The target was thiamine-triphosphatase from Sordariales.

Target sequence: MLSTSILARLKSSPYGTDYPSRLSIKLPCHMPFRLPLKHLPSRYLSTAPEFANRLKTINLEVERKVPCLAIPTLSDPSLWSNPAFISVDPLPFKIFHDVYYDNNDTLSSHGLWVRQRNGVWQAKVNPSVRRGRANTRFEELRIESDIQKAVEAITRVEAQATANFGLNKMADFTTYREGWRVDGDFMVVRDNTSFGWGVVEIELEEQIKCVGGEEVDEKWKERKMDEMDRRIEMFMEKYSWAWGKGQVKGKLSAYLDMTRGIRSGRVR

Starting minibinder: MEEKIKEIMKEVEKLLREGGIKNPYTLRGYRNALKMFRRQFKLRLGNEKELENIYELLKIIKKEILEVIEEDKAAS

Structure prediction before any mutation:
């Protein structure tokens, strides 16, 4: 369990913040989905200050998990095979104290995960949770009012951040993260947790800024994440020598399995 | 600074080996964290500001390990 002194140091330090998302494109929020970027008027590609004041930010993520033991140090080219990575740029290491909040899996059963990371509220939304698919694609919510709305839509109860959205602690652990940006776009992170679980995540993140402030069509977000999934699959296949084989649980799932006593004698 | 980091990492390793932490998952977690700091130290040689940050984090981690050791002694 982290002391209050390490939490205070992490909150604003470079080791306690998430990596910045790669800015993908800037769109008007109601722009026709099928327009190629080359046909956009140049004003949609500008960063004019008055448009910046009205931007709505959408953060999309697709990911894959591989076993932690399956990845050599990405910064050692002598361990690479063919084809070799085009580029590997180390990222700053991170330490995250993650506290997850829910009530009897109510939010997670609806595809919503709420956490404080180093004291900052975040949430992930996966609307496909009921289809039995692995949790591999998410919209990230980073603004407290957006998180409040997502929680209230499920619980139907007022959900203020000052009251932990009316939720109870579900998990509390620390993650020690090493990261690399590979081939410009892909983020590969090696996570080890305070409860001894390790996992590697391969992530593709895109930040989309929409002028006008209205919601983007849910079908558009699904098609965008389908494209991102295809890109990450091609990346992993290209470098199949690099990844371990087999499925691996994510950090939260592993934590819950350990703490809920799914197997007798599991601490032994 | 490099010598300070080498010394504190040796101290942390000794605490994890000999300090009597009872929970094996907690022990594995701290051992894996120390392995990360060793890799990050090597990667950041020549960057004094980054090394100072690593050293400060290691001091905090050492303090936390000592607290876990004392809690385990009190519980026995």
């Amino acid at each position: 369990m982290l002391s209050t002194s390490i939490l205070a140091r992490l909150k604003s330090s470079p080791y306690g913040t998430d990596y910045p998302s790669r800015l993908s494109i800037k769109l008007p929020c109601h722009m026709p989905f099928r327009l190629p970027l080359k046909h956009l008027p140049s004003r949609y590609l500008s960063t004019a200050p008055e448009f910046a004041n009205r931007l709505k930010t959408i953060n999309l993520e697709v990911e894959r998990k591989v076993p932690c033991l399956a990845i050599p140090t990405l910064s050692d080219p002598s361990l690479w095979s063919n084809p070799a990575f085009i580029s590997v740029d180390p990222l700053p290491f991170k330490i995250f104290h993650d506290v997850y909040y829910d009530n009897n899996d109510t939010l997670s059963s609806h595809g919503l995960w709420v956490r404080q990371r180093n004291g900052v509220w975040q949430a992930k939304v996966n609307p496909s949770v009921r289809r039995g698919r692995a949790n591999t694609r998410f919209e990230e919510l980073r603004i407290e009012s957006d998180i409040q709305k997502a929680v209230e839509a499920i619980t139907r109860v007022e959900a203020q951040a000052t009251a932990n959205f009316g939720l109870n602690k579900m998990a509390d652990f620390t993650t020690y993260r090493e990261g690399w940006r590979v081939d410009g776009d892909f983020m590969v992170v090696r996570d080890n947790t305070s409860f001894g679980w390790g996992v590697v995540e391969i992530e593709l993140e895109e930040q989309i800024k929409c002028v006008g402030g209205e919601e983007v069509d849910e079908k558009w977000k699904e098609r965008k994440m389908d494209e991102m999934d295809r890109r990450i699959e091609m990346f992993m296949e290209k470098y199949s020598w690099a990844w371990g084989k087999g499925q691996v649980k994510g950090k939260l799932s592993a934590y819950l399995d350990m703490t809920r006593g799914i197997r007798s004698g599991r601490v032994r | 600074m490099e010598e300070k980091i080498k010394e504190i990492m040796k101290e942390v390793e000794k605490l994890l080996r000999e300090g009597g932490i009872k929970n094996p998952y907690t022990l594995r977690g701290y051992r894996n964290a120390l392995k990360m700091f060793r890799r990050q130290f090597k990667l950041r040689l020549g960057n004094e500001k980054e090394l100072e940050n690593i050293y400060e984090l290691l001091k905090i981690i050492k303090k936390e390990i000592l607290e876990v050791i004392e809690e385990d002694k009190a519980a026995s």

All the structures and outcomes that follow were predicted by a model, and none has been tested in an experiment.

The first design, M36K/N53F, was far less likely to bind than the starting sequence, by the model. Binder M36, on helix 2, had lain against the target's F93, Y176 and E178, while N53, on helix 3, had hydrogen-bonded to target Y15. With lysine and phenylalanine there, the model could not place the binder reliably. A charge beside two aromatic rings may have been costly, as may the loss of a hydrogen-bonding amide, but the pair left us unable to tell. We kept the starting sequence as the parent sequence.

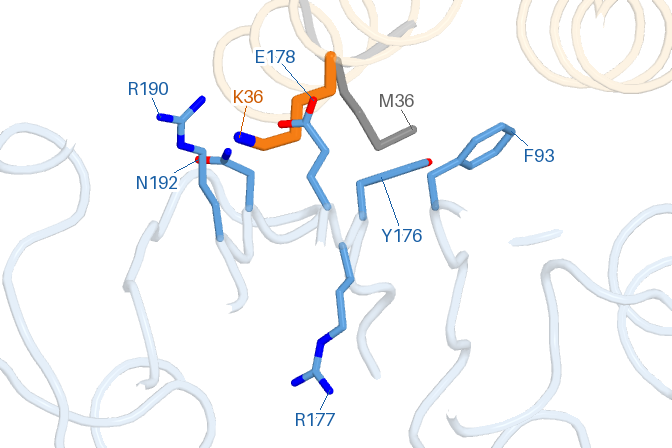
M36K, with the variant laid onto the earlier pose near target F93, Y176 and E178; in the close-ups the old side chain is gray, the new one orange and the target's residues blue. Here and below, any dashes link polar atoms that lie close in one sampled model; some don't hold up in repeat predictions, and the text doesn't count them.

With M36V/L43F, predicted binding was much weaker. The valine still reached methionine's partners on the target, along with N192, and the phenylalanine sat on target P90 as leucine had. The losses appeared elsewhere. Binder Y25 gave up its backbone hydrogen bond to target G196, and binder L57 and I61 came away from target I95 and Y176. Perhaps the new shapes changed how the helices were seated, even though the local contacts survived.

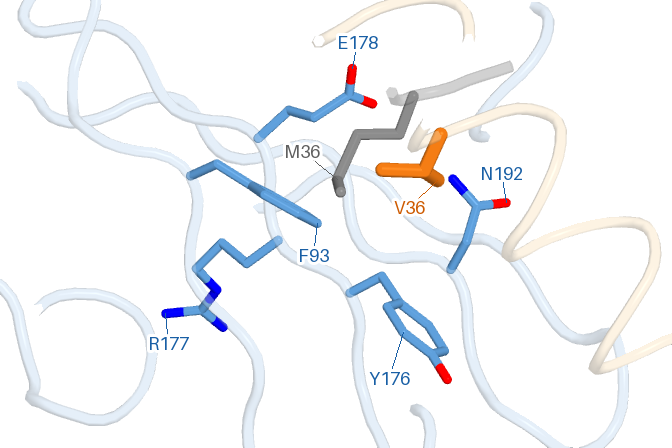
M36V beside target F93, Y176, E178 and N192.

R44W/I60Y came out ahead in the prediction. On helix 2, the arginine had hydrogen-bonded to the backbone of target L91, and the tryptophan rested on the neighboring P90 instead. On helix 3, position 60 left the target's helical I6 and R9 for I95, on a strand. Binder E50 now met target P92, and binder N53 traded its hydrogen bond with Y15 for one with the backbone of target F93. Binder L57 and E64 lost touch with target Y15 and L2.

So the contacts moved toward the target's stretch from P90 to I95. Aromatic rings sit well on proline and isoleucine, which may explain the gain, although neither substitution could be credited alone. This design became the parent sequence.

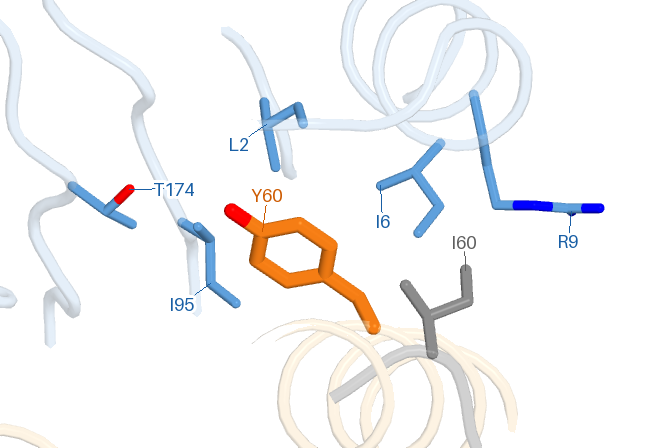
I60Y with target I6, R9 and I95.

N53D sharply reduced predicted binding. The parent's asparagine had hydrogen-bonded to the backbone of target F93, whereas aspartate found no lasting partner. The binder shifted, and its M36 lost target R177 and N192. Aspartate has nearly the same shape as asparagine, but it carries a charge and its side chain cannot normally donate a hydrogen bond. The amide was probably what mattered, and the earlier phenylalanine had lacked it too.

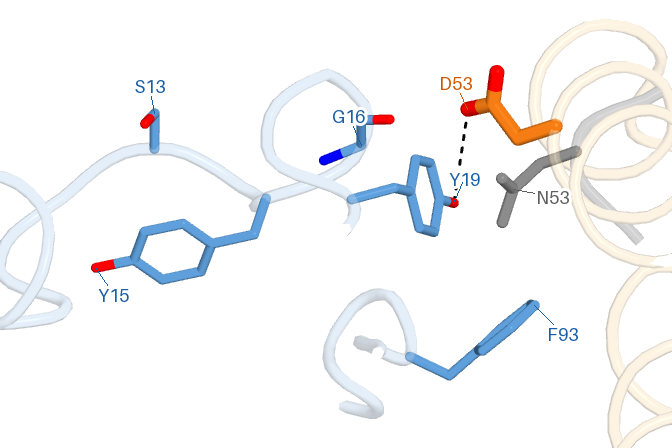
N53D near target Y15 and F93.

Q40Y was computed to be strongly unfavorable. Binder Q40, on helix 2, had leaned on target F93 and E178 and hydrogen-bonded to the latter. With tyrosine, no dependable arrangement of the complex emerged. A rigid ring may simply not have fitted where the slender glutamine had.

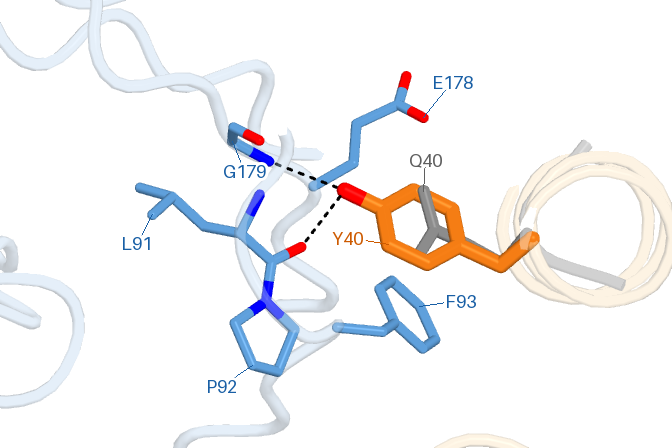
Q40Y among target P92, F93 and E178.

For M36F/Y60D, the model made binding far less likely. Phenylalanine kept most of methionine's neighbors but lost target N192. Aspartate left target I95, touched I6 and formed a salt bridge with R9. The binder settled differently: its F37 moved from target F93 to I95 and Y176, its W44 left P90, and its Y25 lost the backbone bond to G196. Whichever substitution drove that movement, a new salt bridge was not enough to make up for it.

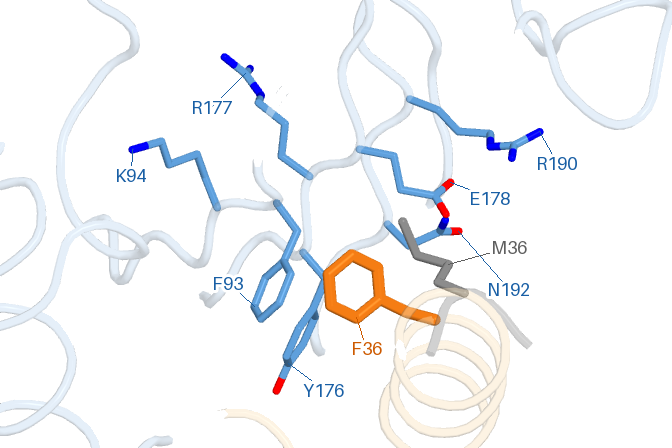
M36F beside target F93, Y176, E178 and N192.

At the same two positions, M36Y/Y60K fell far behind the parent sequence in the prediction. Binder M36's contacts, from target F93 across to N192, and binder Y60's contact with I95 gave way to a complex too uncertain to read. Methionine's flexible, nonpolar chain might have suited this broad patch especially well. However, each replacement had come with a second substitution, so that remained an inference.

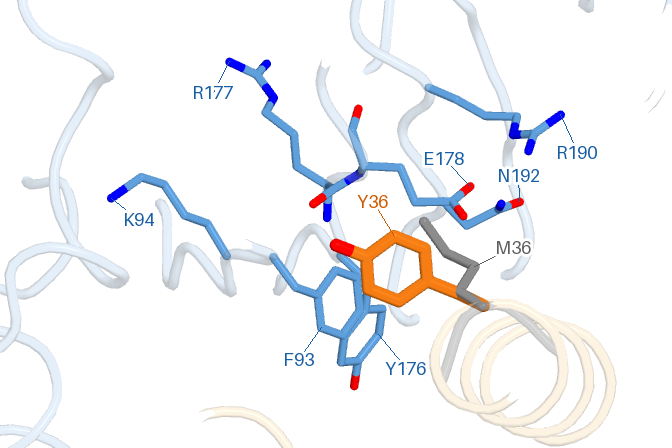
M36Y, with the variant laid onto the earlier pose, near target F93, Y176 and N192.

R28Y left predicted binding essentially unchanged. Near the start of helix 2, binder R28 had hydrogen-bonded to the backbone of target G196, and tyrosine lay against that glycine instead. Glycine leaves its backbone accessible, so a ring resting there may have been a fair exchange for the bond. We stayed with the parent sequence.

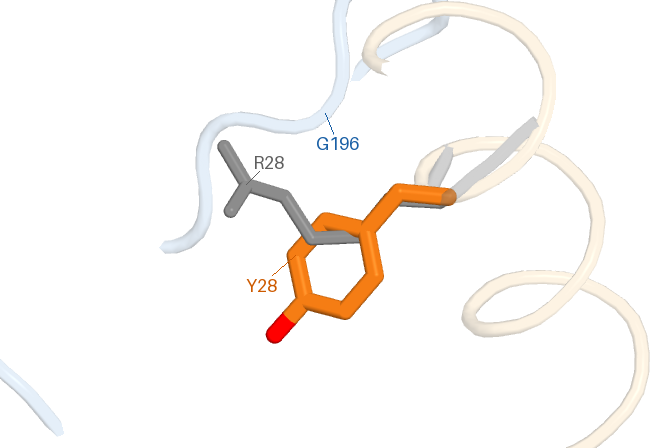
R28Y next to target G196.

R28M also came out about level in the prediction. Methionine replaced the arginine's hydrogen bond with a nonpolar contact on target G196, suggesting that this position needed no charge. Binder Y25 and N53 lost their bonds to the backbone of target G196 and F93 as well, and the contacts did not explain why that cost so little. It was a warning against pinning an outcome on any one hydrogen bond. Arginine stayed.

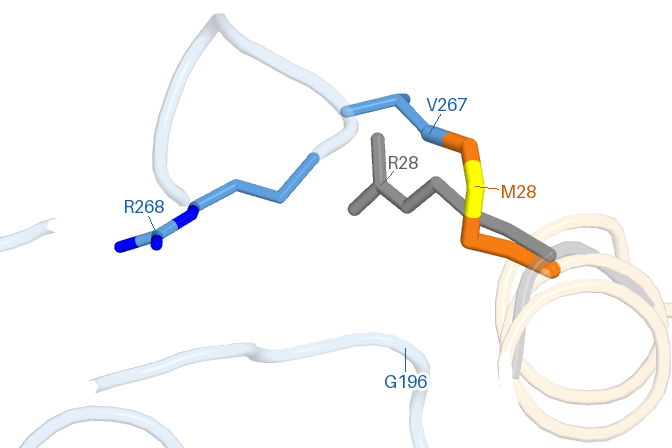
R28M with target G196, V267 and R268.

Predicted binding dropped steeply with L43Y/E50I. Binder L43 had covered target P90, and E50, on helix 3, had rested against P92. Afterward, the model had no convincing placement for the binder. Greater bulk at 43, or a branched, nonpolar residue at 50, could have disturbed the fit along this target loop, but we could not separate the two.

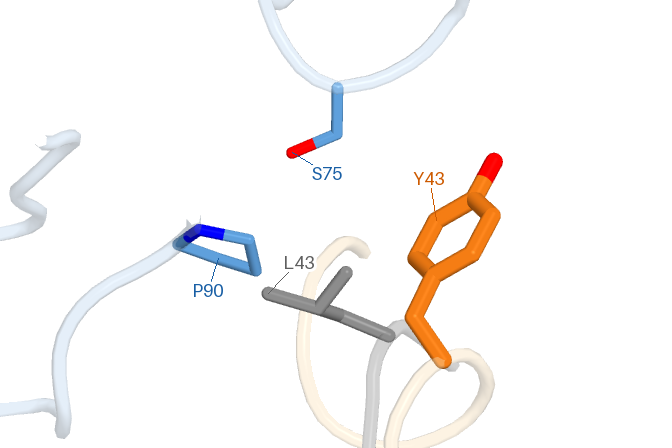
L43Y, with the variant laid onto the earlier pose, near target S75 and P90.

I61F improved predicted binding. The isoleucine, on binder helix 3, had already touched Y176 on a target strand, and phenylalanine kept that partner. Farther along the interface, binder Y30 gained a contact with target S194. An aromatic ring probably offered the tyrosine a broader surface and seated the binder a little better. Here the credit went to a single substitution, and we carried it into the parent sequence alongside R44W/I60Y.

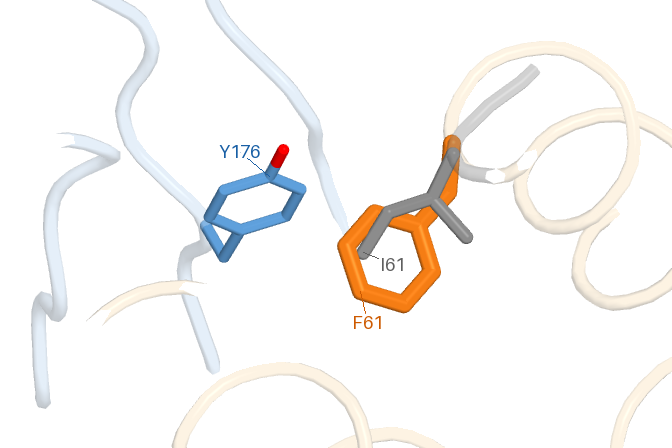
I61F against target Y176.

L43W/E64N was less likely to bind than this new parent sequence, by the model. Tryptophan stayed on target P90 and extended to S75. Binder E64, on helix 3, had by now been hydrogen-bonding to target T174 and Y176, and asparagine held on to neither. The binder moved, and its Y30 lost target S194. The shorter side chain may have been unable to reach those hydroxyl groups, though the bulky tryptophan could also have contributed.

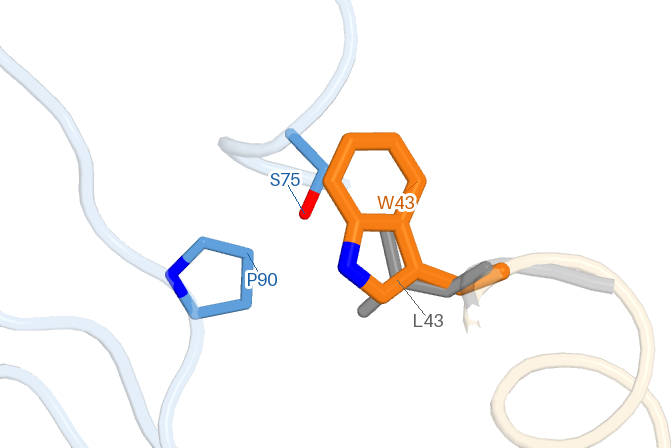
L43W with target S75 and P90.

G29N/Y30V gave much weaker predicted binding. On helix 2, binder G29 had only grazed target T193 and G196, while Y30 had lain on S194. Asparagine made a new hydrogen bond to the backbone of S194, but valine had no consistent contact. As the binder shifted, its Y25 and R28 lost their bonds to target G196, and its N32 left N192. Glycine may have allowed a close approach that asparagine blocked, or the tyrosine ring may have been a necessary support.

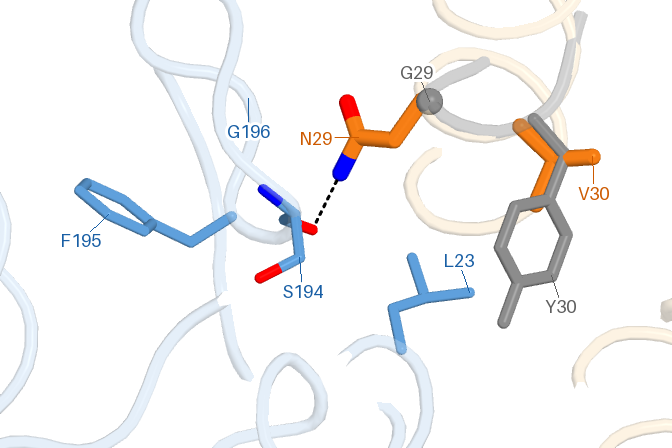
G29N/Y30V, with the old binder laid onto the new pose, near target S194, F195 and G196.

The prediction for Q40K was strongly unfavorable. In this parent sequence, binder Q40 rested on target F93. Lysine touched E178 instead, without forming a salt bridge, and binder E50 and N53 lost their hold on target P92 and F93. Both tyrosine and lysine had now done badly here as single substitutions, suggesting that the space beside F93 suited a slim, neutral side chain.

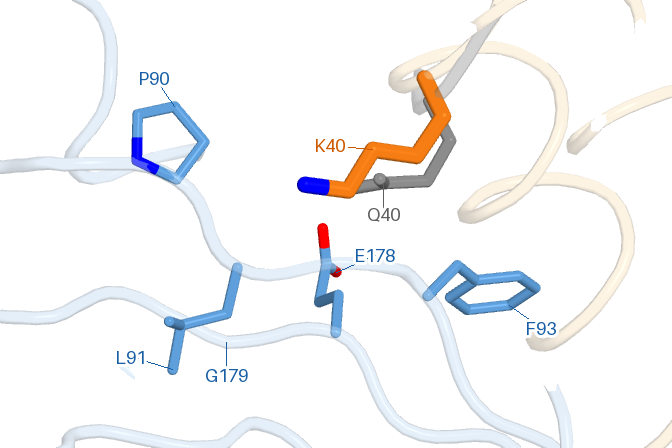
Q40K among target L91, F93 and E178.

L43E made no appreciable difference to predicted binding. Glutamate kept leucine's contact with target P90 and added a hydrogen bond to S75. Its carbon chain could apparently cover the proline, while the bond may only have repaid the cost of drawing a charged group away from water. Leucine was retained.

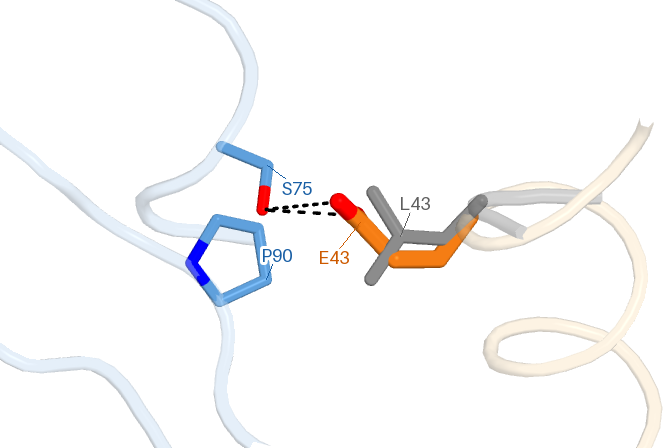
L43E with target S75 and P90.

With R39K, the design was about as likely to bind as the parent sequence, by the model. Binder R39, on helix 2, had formed a salt bridge with target E178 while lying near the positively charged R190. Lysine lost the bridge and remained close to R190. That salt bridge therefore seemed to contribute little, and the substitution was not kept.

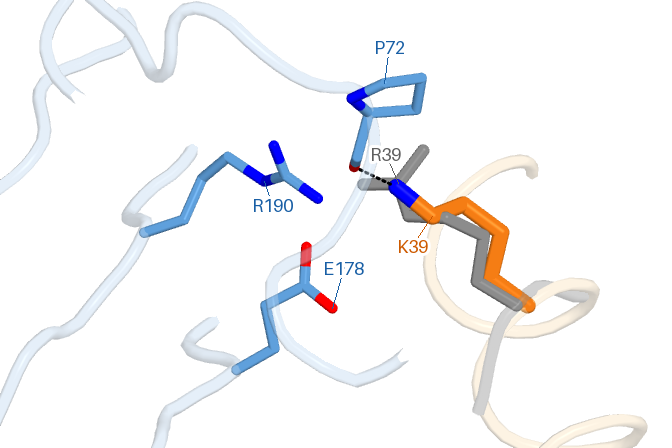
R39K near target E178 and R190.

N32E/E67L finished neither ahead nor behind in the prediction. Binder N32 had lain against target N192, which glutamate only brushed, although the backbone of binder G29 gained a hydrogen bond to that residue. On helix 3, E67 had scarcely reached target R9, and leucine settled on I6. Both positions may have been tolerant, or a small gain may have offset a small loss. The parent sequence stood.

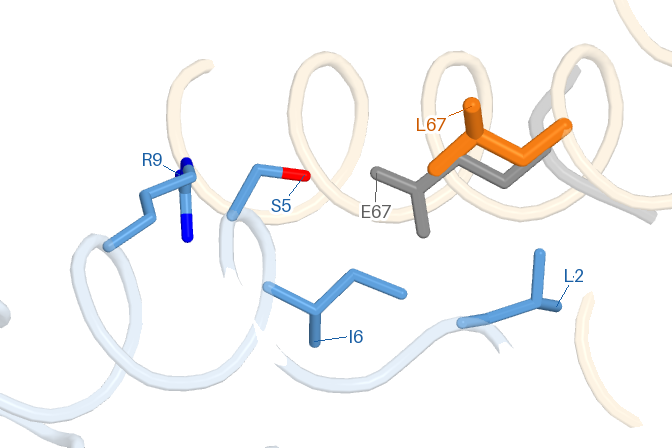
E67L near target I6 and R9.

The best design overall was thus R44W/I60Y/I61F. It had a confidently modelled interface and was far more likely to bind than the starting sequence, by the model.

Final minibinder: MEEKIKEIMKEVEKLLREGGIKNPYTLRGYRNALKMFRRQFKLWLGNEKELENIYELLKYFKKEILEVIEEDKAAS

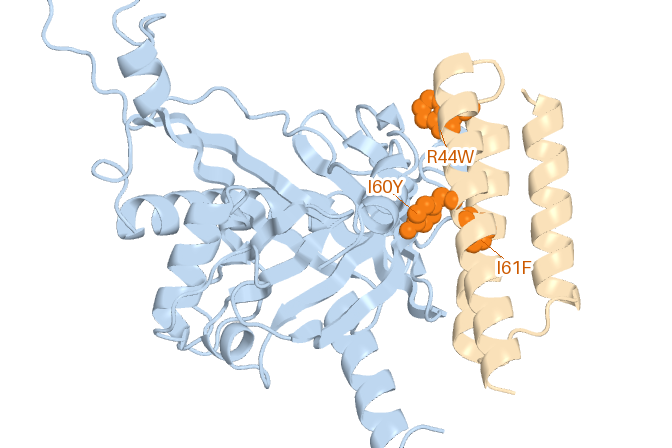
The whole final complex, with the target pale blue, the binder pale orange and the side chains that differ from the start as orange spheres.

So what did this target want? The predictions favored nonpolar cover over its P90, F93, I95 and Y176, supplied by binder helices 2 and 3. The clearest evidence was for phenylalanine at binder position 61, against Y176. Tryptophan at 44 and tyrosine at 60, facing P90 and I95, were favored as a pair. Methionine at 36 spanned the center, supported by binder A33, F37 and L57, and no design that replaced it held up.

Around target F93, the predictions favored neutral amides: glutamine at binder position 40 and asparagine at 53. With less certainty, since they were changed only in pairs, they favored keeping binder G29 and Y30 by the target's S194 loop, E50 at P92, and E64 within reach of T174 and Y176. Binder positions 28 and 39, and perhaps 32 and 67, left room for variation, and 43 accepted leucine or glutamate.

The predictions argued against tyrosine or lysine at 40 and aspartate at 53. More tentatively, they argued against a charge at 60 or an aromatic ring at 43. Above all, they did not favor a new hydrogen bond or salt bridge when it came with a disturbed fit across the rest of the interface.